A nanobody against a DUF305 domain-containing protein

The starting design was a nanobody of 118 residues, modelled with its three CDR loops against the helices of a DUF305 domain-containing protein from Alphaproteobacteria. Every structure and outcome we will look at was computed, and nothing was measured at the bench.

Target sequence: MEHDQHRGHMRSPPSGNPVIRAYQEANDRMHAAMTIKFSGDADFDFLRGMIPHHQGAIEMAQVVLKHGADPEVRQLAEAIIAAQENEIEQMQRWLNR

Starting nanobody: QVQLQESGGGLVQAGGSLRLSCAASGTEVSLYAMGWYRQAPGKERELVAGIGYSGKTKYADSVKSRFTISRDNAKNTVYLQMNSLKPEDTAVYYCAAGITWTNLDDYWGQGTQVTVSS

Structure prediction before any mutation:
């Protein structure tokens, strides 16, 4: 039996709670996508990093809309999705100019 | 592995309707902006309809008011309802996913043929 020798990587075990698991997955996807090699151009690096950051925020807002019950929190989540989608569109246009 | 699979194409008389479906596997459609492109013989590929994370939609002028894009996150599926079809709607229709609904470059389906007879 190959018990691996990996002792240095710590992740929370997958949660049985669907809300906790959804937030953990959103966070993991966001951090993986934000792991970029910076070019040293502050404008370019901002745009490349902020797009996945915004996608992560949208995903977390979607968790609230699927599982949350507080109408004020849900309304904020809807506003976040709309605003950050518009910002992603702007950032993508600027990266492609 | 992410896959997008279109269905619902076929032969239809002018004035008729079809509903295209795009089922995703290996991912969730909610994670992307989604849309439909089409390519007719001898023509450039064009974006027909897009739907964003917020549910906002955009349509090509040539299909506005006749086509409706929608997304059902619970079924992991995107739809294109096509009404009042015209022969010029004849094309291969592709489902696509990406970061923005104006740049749906990350994943593509294999396409489904729509043929509108006069």
């Amino acid at each position: 039996m190959e018990h691996d020798q990996h002792r240095g990587h710590m992740r929370s075990p997958p949660s049985g709670n669907p809300v906790i698991r959804a937030y953990q997955e959103a966070n993991d996807r966001m951090h993986a996508a934000m792991t970029i090699k910076f070019s040293g151009d502050a404008d370019f690096d901002f745009l490349r990093g902020m797009i996945p950051h915004h996608q992560g925020a949208i995903e977390m807002a979607q968790v609230v809309l699927k599982h949350g019950a507080d109408p004020e929190v849900r309304q904020l989540a809807e506003a976040i999705i709309a605003a950050q989608e518009n910002e992603i569109e702007q950032m993508q246009r600027w990266l492609n100019r | 592995q992410v896959q997008l699979q279109e269905s619902g194409g076929g032969l239809v008389q002018a004035g008729g309707s079809l509903r295209l479906s795009c089922a995703a596997s290996g991912t969730e459609v909610s994670l992307y902006a989604m849309g439909w492109y089409r390519q007719a013989p001898g023509k450039e590929r064009e974006l027909v309809a897009g739907i964003g994370y917020s549910g906002k939609t955009k349509y090509a002028d040539s299909v506005k008011s006749r086509f409706t894009i929608s997304r059902d996150n619970a079924k992991n599926t995107v739809y294109l309802q096509m009404n009042s079809l015209k022969p010029e709607d004849t094309a291969v229709y592709y489902c696509a996913a990406g970061i923005t609904w104006t740049n749906l470059d990350d994943y593509w389906g294999q396409g489904t043929q729509v043929t509108v007879s006069s």

Numbering runs sequentially along each chain, without an antibody scheme. In CDR1, Ser30 made a backbone hydrogen bond to target Gln62, and Leu31 lay against target Arg29 and Glu59. In CDR2, Tyr53, Ser54 and Lys56 gathered around target Glu85. In CDR3, Thr100 rested on target Ile88, Glu89 and Gln92, while Trp101 hydrogen-bonded to Glu89. Each mutant carried one substitution in the nanobody and was compared with the template, meaning the best design so far.

1. We begin in CDR1 with p.Ser30Thr, which was predicted to be harmless. Threonine kept the backbone hydrogen bond to target Gln62 and added packing there, and nanobody Glu28 formed a salt bridge with target Lys66. An extra methyl group evidently fitted, but brought no clear benefit, so the template stayed.

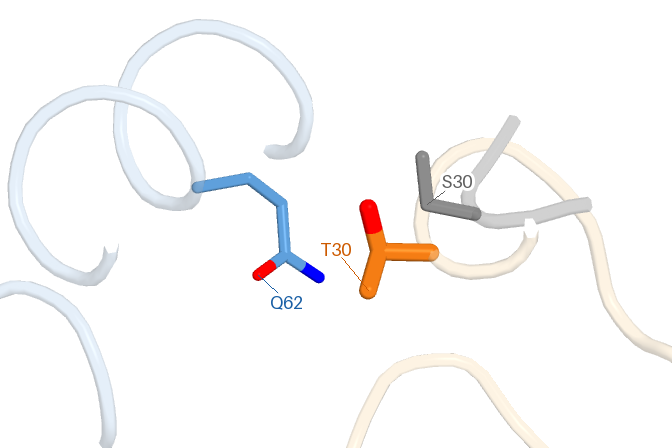
The p.Ser30Thr substitution beside target Gln62, with the old side chain gray, the new one orange and target residues blue. Dashes in these pictures mark polar contacts in a single prediction; a bond that most other predictions lack is treated as absent in the text.

2. Next door, p.Leu31Gln scored below the template. Glutamine still touched target Glu59 but lost Arg29, suggesting that a polar amide covered this surface less well than leucine. The bridge from nanobody Glu28 to target Lys66 appeared again, so that contact alone did not ensure a gain.

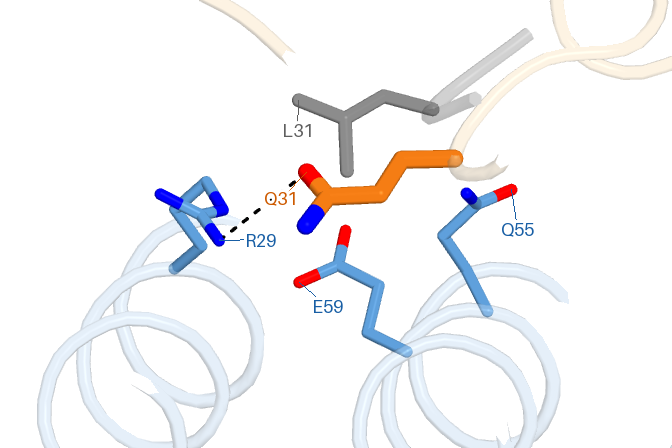
The p.Leu31Gln substitution with target Arg29, Gln55 and Glu59.

3. In CDR2, p.Tyr53Thr was predicted to impair binding severely. Tyrosine had hydrogen-bonded to target Gln55, lain against Ile58 and Glu85, and made a backbone hydrogen bond to Glu85. The mutant could not be placed reliably. Threonine also has a hydroxyl, but was probably too short to span those residues.

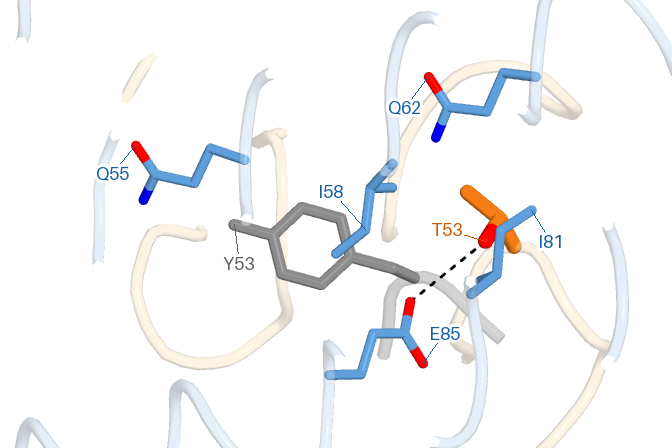
The p.Tyr53Thr substitution with target Gln55, Ile58, Gln62, Ile81 and Glu85.

4. With p.Ser54Ala, the modelled interface deteriorated. Serine had sat against target Ala82 and hydrogen-bonded to Glu85 through both backbone and side chain. Alanine lacks the hydroxyl, a plausible cause, although the mutant's position was too uncertain to confirm it.

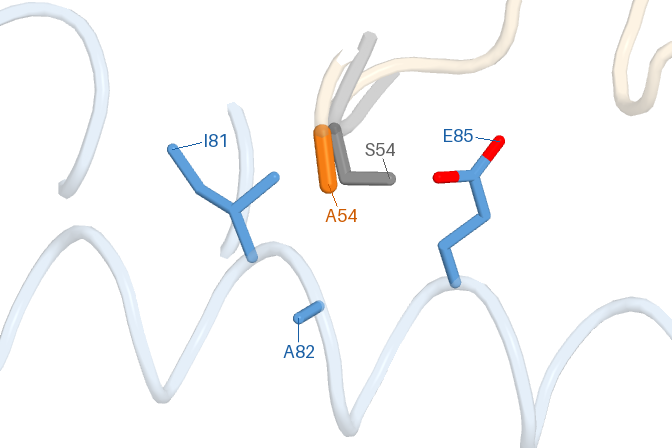
The p.Ser54Ala substitution with target Ile81, Ala82 and Glu85.

5. In CDR3, p.Ile99Val was predicted to improve binding. Both side chains only grazed target Ile51, Gln55, Ile88 and Gln92, so the contacts at this position do not explain the gain. Nanobody Asn103 newly packed against target Gln92, perhaps because the smaller valine let the loop settle differently. This mutant became the template.

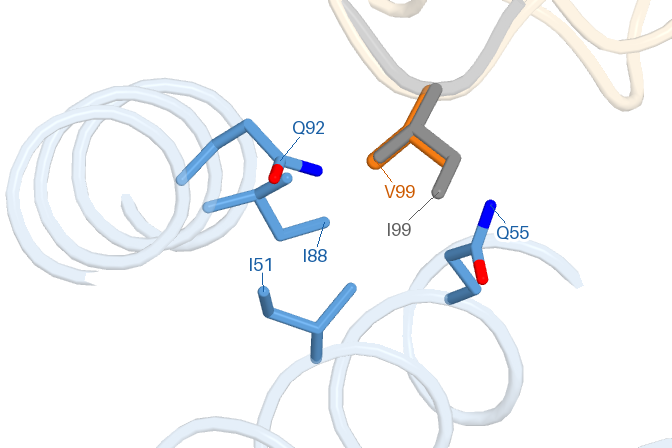
The p.Ile99Val substitution with target Ile51, Gln55, Ile88 and Gln92.

6. On that background, p.Ser54Arg scored far below the template. You might expect arginine to pair with target Glu85, yet no trustworthy complex emerged. Serine had fitted close against target Ala82, where there was probably no room for so long a side chain.

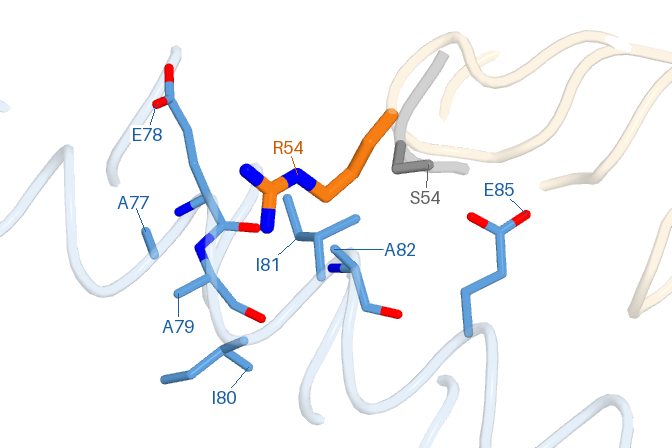
The p.Ser54Arg mutant laid onto the template's pose, with target Ala77 through Ala82 and Glu85.

7. Repeated with Val99 present, p.Ser54Ala was predicted to be very harmful. This time the contacts could be read: alanine kept the packing on target Ala82 and the backbone bond to Glu85, but the side-chain hydrogen bond disappeared. Nanobody Lys56 also stopped packing against target Glu85. Small size alone was apparently not enough.

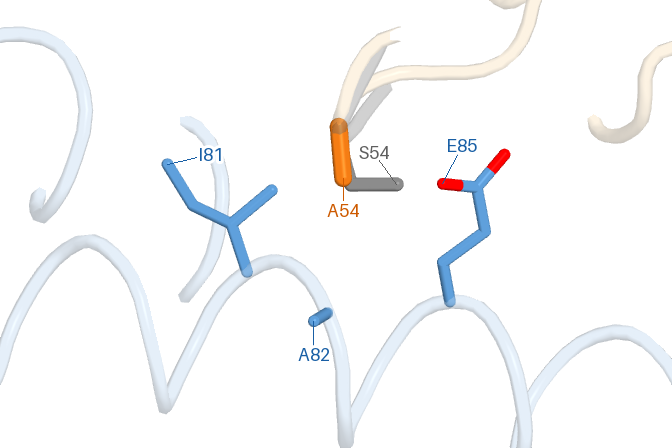
The p.Ser54Ala substitution in the Val99 template, with target Ile81, Ala82 and Glu85.

8. Further along CDR2, p.Lys56Val made the modelled interface deteriorate sharply. Lysine had lain along target Glu85, hydrogen-bonded to Asn86 and formed a salt bridge with Glu89. The mutant had no dependable placement, presumably because short, nonpolar valine offered neither the reach nor the charge for this acidic patch.

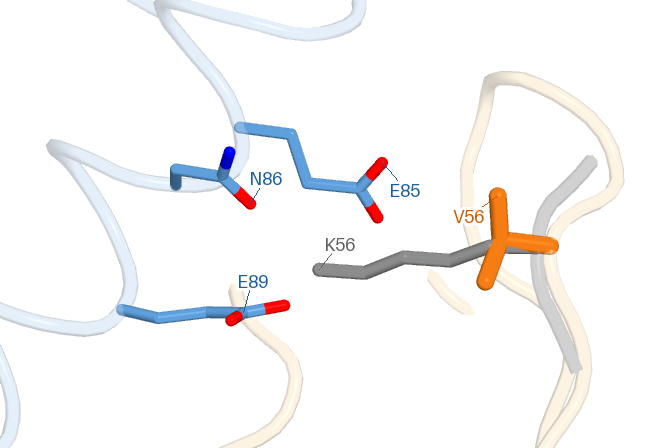
The p.Lys56Val mutant laid onto the template's pose, with target Glu85, Asn86 and Glu89.

9. Back in CDR1, p.Ser30Tyr was predicted to impair binding. Tyrosine packed against target Gln62, but the backbone hydrogen bond that serine and threonine had both kept was gone. The bulky ring may have shifted the loop.

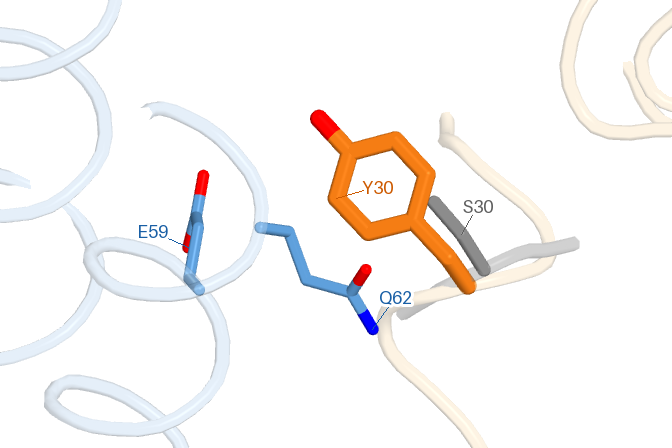
The p.Ser30Tyr substitution with target Glu59 and Gln62.

10. The conservative p.Tyr53Phe scored far below the template. Phenylalanine retains the ring but lacks the hydroxyl for the hydrogen bond to target Gln55, and the model found no convincing pose. Taken with the threonine mutant, this suggests that the site needed a hydroxyl held at the far end of a ring.

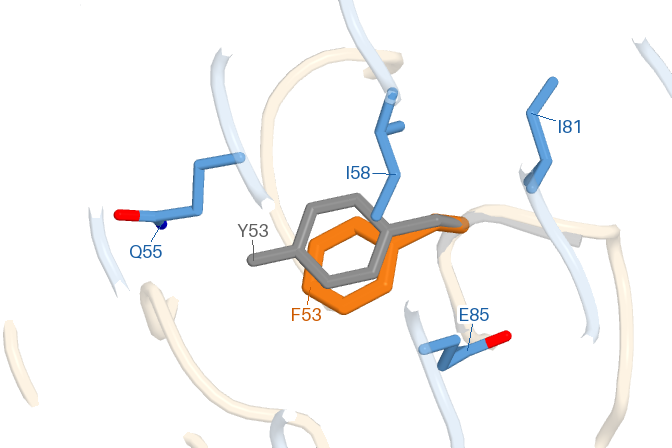
The p.Tyr53Phe mutant laid onto the template's pose, with target Gln55, Ile58, Ile81 and Glu85.

11. The substitution p.Leu31Phe was predicted to be helpful. Phenylalanine kept target Glu59 and exchanged Arg29 for Gln62, so touching Arg29 was not essential. Nanobody Glu28 bridged to target Lys66, while nanobody Ser30 and Val99 gained packing on target Gln62 and Gln55, respectively; nanobody Asn103 left target Gln92. The broad ring may have seated the loop better over the carbon portions of these polar side chains. The template now carried Phe31 and Val99.

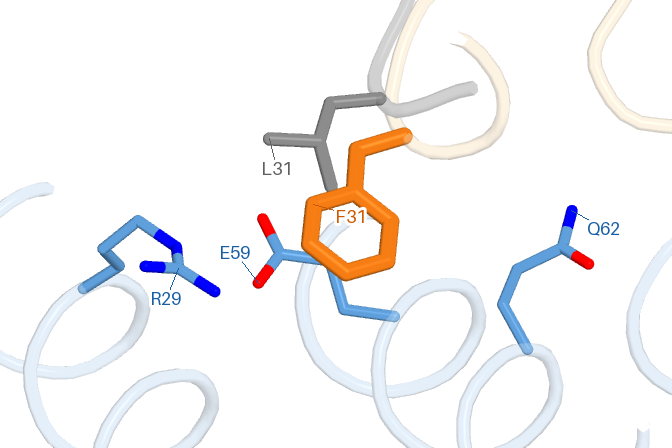
The p.Leu31Phe substitution with target Arg29, Glu59 and Gln62.

12. Tried on this template, p.Ser54Ala was again predicted to be harmful. Alanine kept target Ala82 and the backbone bond, but lost the side-chain hydrogen bond to Glu85. Nanobody Lys56 no longer packed on target Glu85, nor nanobody Thr100 on target Gln92. A penalty on every background tried argues that the serine hydroxyl mattered.

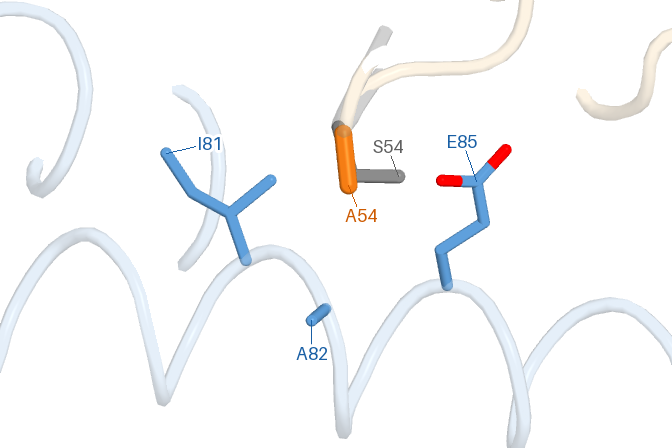
The p.Ser54Ala substitution in the Phe31 template, with target Ile81, Ala82 and Glu85.

13. With p.Ser30Arg, the modelled interface deteriorated badly. Serine had been packed against target Gln62 with its backbone hydrogen bond intact, whereas the mutant could not be positioned with confidence. Bulk was a likely problem, and repulsion from target Lys66 may have added to it.

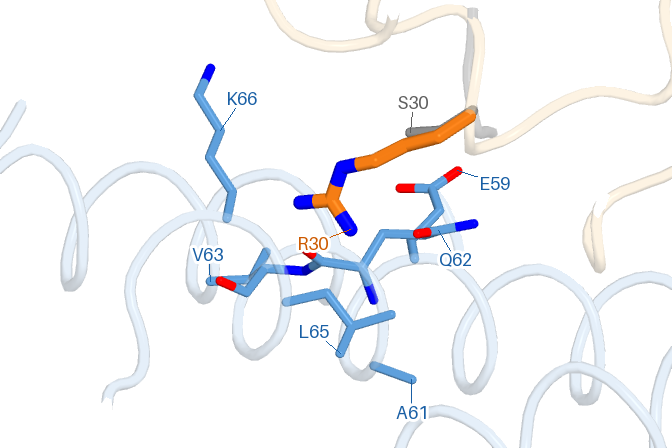
The p.Ser30Arg mutant laid onto the template's pose, with target Glu59, Ala61, Gln62, Val63, Leu65 and Lys66.

14. At the same position, p.Ser30His was predicted to impair binding greatly. Histidine kept serine's contacts with target Gln62 and even added a hydrogen bond, while nanobody Asn103 regained target Gln92. However, nanobody Glu28 lost its bridge to target Lys66, and nanobody Val99 its packing on target Gln55. Accommodating a larger residue seems to have cost more elsewhere than it earned locally.

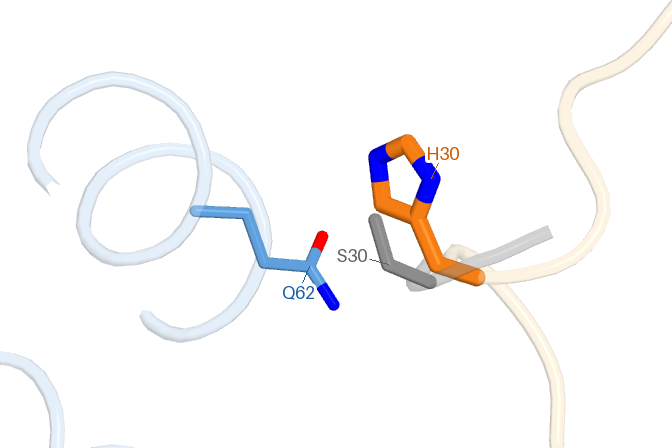
The p.Ser30His substitution with target Gln62.

15. In CDR3, p.Trp101Arg scored above the template. Tryptophan had hydrogen-bonded to target Glu89 in the starting design, but by now only brushed Glu85 and Glu89. Arginine formed a salt bridge with Glu89, and its flexible, positive side chain probably suited this acidic surface better. Arg101 joined Phe31 and Val99 in the template.

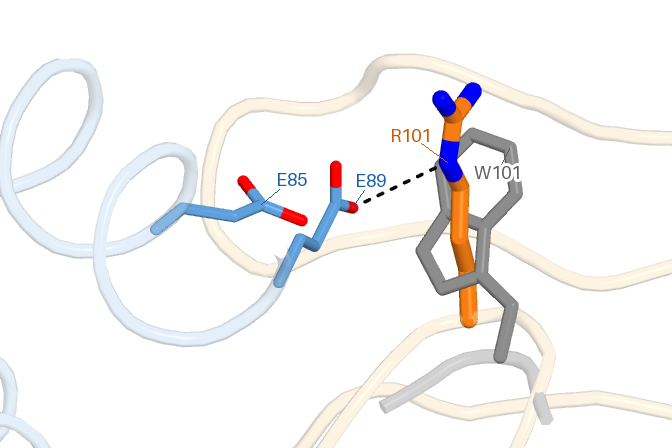
The p.Trp101Arg substitution with target Glu85 and Glu89.

16. The substitution p.Lys56Tyr was predicted to be very harmful. No reliable pose remained to show what replaced lysine's contacts with target Glu85, Asn86 and Glu89. Like valine, tyrosine is uncharged, and Arg101 in the nanobody apparently could not make up for losing the lysine.

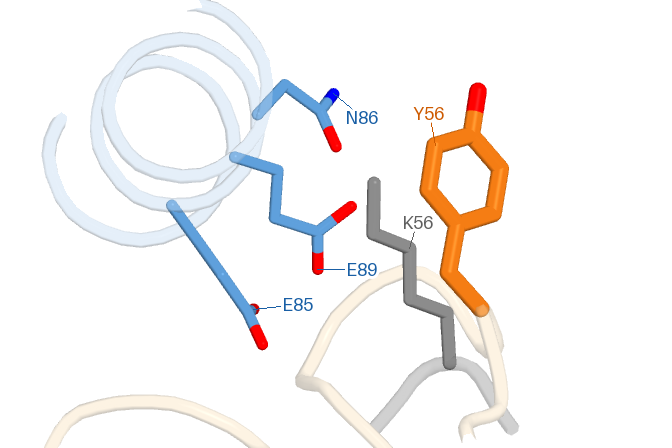
The p.Lys56Tyr substitution with target Glu85, Asn86 and Glu89.

17. In CDR1, p.Phe31Thr scored below the template. Threonine held on to target Glu59 but no longer reached Gln62. As with glutamine earlier, a polar residue seemed to cover this patch less well than a large hydrophobic one, and the template was retained.

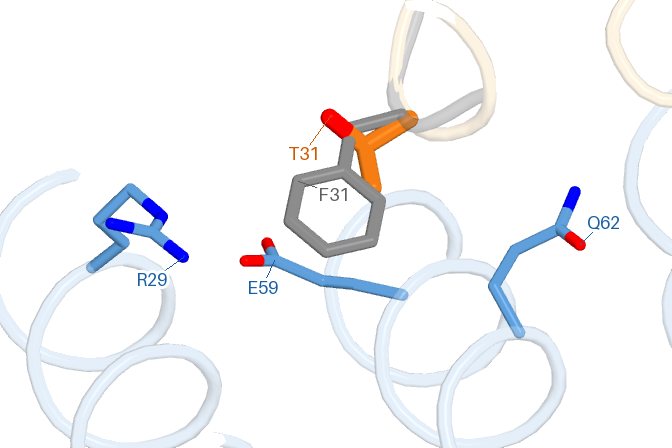
The p.Phe31Thr substitution with target Arg29, Glu59 and Gln62.

The best design overall therefore combined p.Leu31Phe, p.Ile99Val and p.Trp101Arg. It scored far above the starting nanobody, and its interface was predicted with confidence.

Final nanobody: QVQLQESGGGLVQAGGSLRLSCAASGTEVSFYAMGWYRQAPGKERELVAGIGYSGKTKYADSVKSRFTISRDNAKNTVYLQMNSLKPEDTAVYYCAAGVTRTNLDDYWGQGTQVTVSS

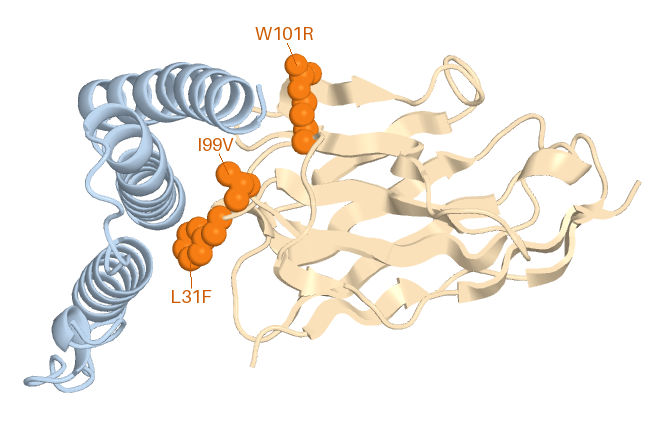
The whole final complex, with the target pale blue, the nanobody pale orange and side chains that differ from the start as orange spheres.

So what does this target want? The predictions favor a precise CDR2 around target Glu85: nanobody Tyr53 with both ring and hydroxyl for target Ile58 and Gln55, a small hydrogen-bonding Ser54 beside target Ala82, and a long, positive Lys56 reaching target Asn86 and Glu89. Every replacement tried at these positions was predicted to impair binding.

Around that core, the predictions favor a second positive residue, nanobody Arg101, at target Glu89, and valine over isoleucine at nanobody position 99. In CDR1 they favor a large hydrophobic residue at position 31, with phenylalanine best among those tried, covering target Glu59 and Gln62. Nanobody position 30 did best with small serine or threonine, backbone-bonded to target Gln62. They argue against bulk at nanobody positions 30 and 54, polar residues at 31, removing the hydroxyl at 53 or 54, and giving up the charge at 56.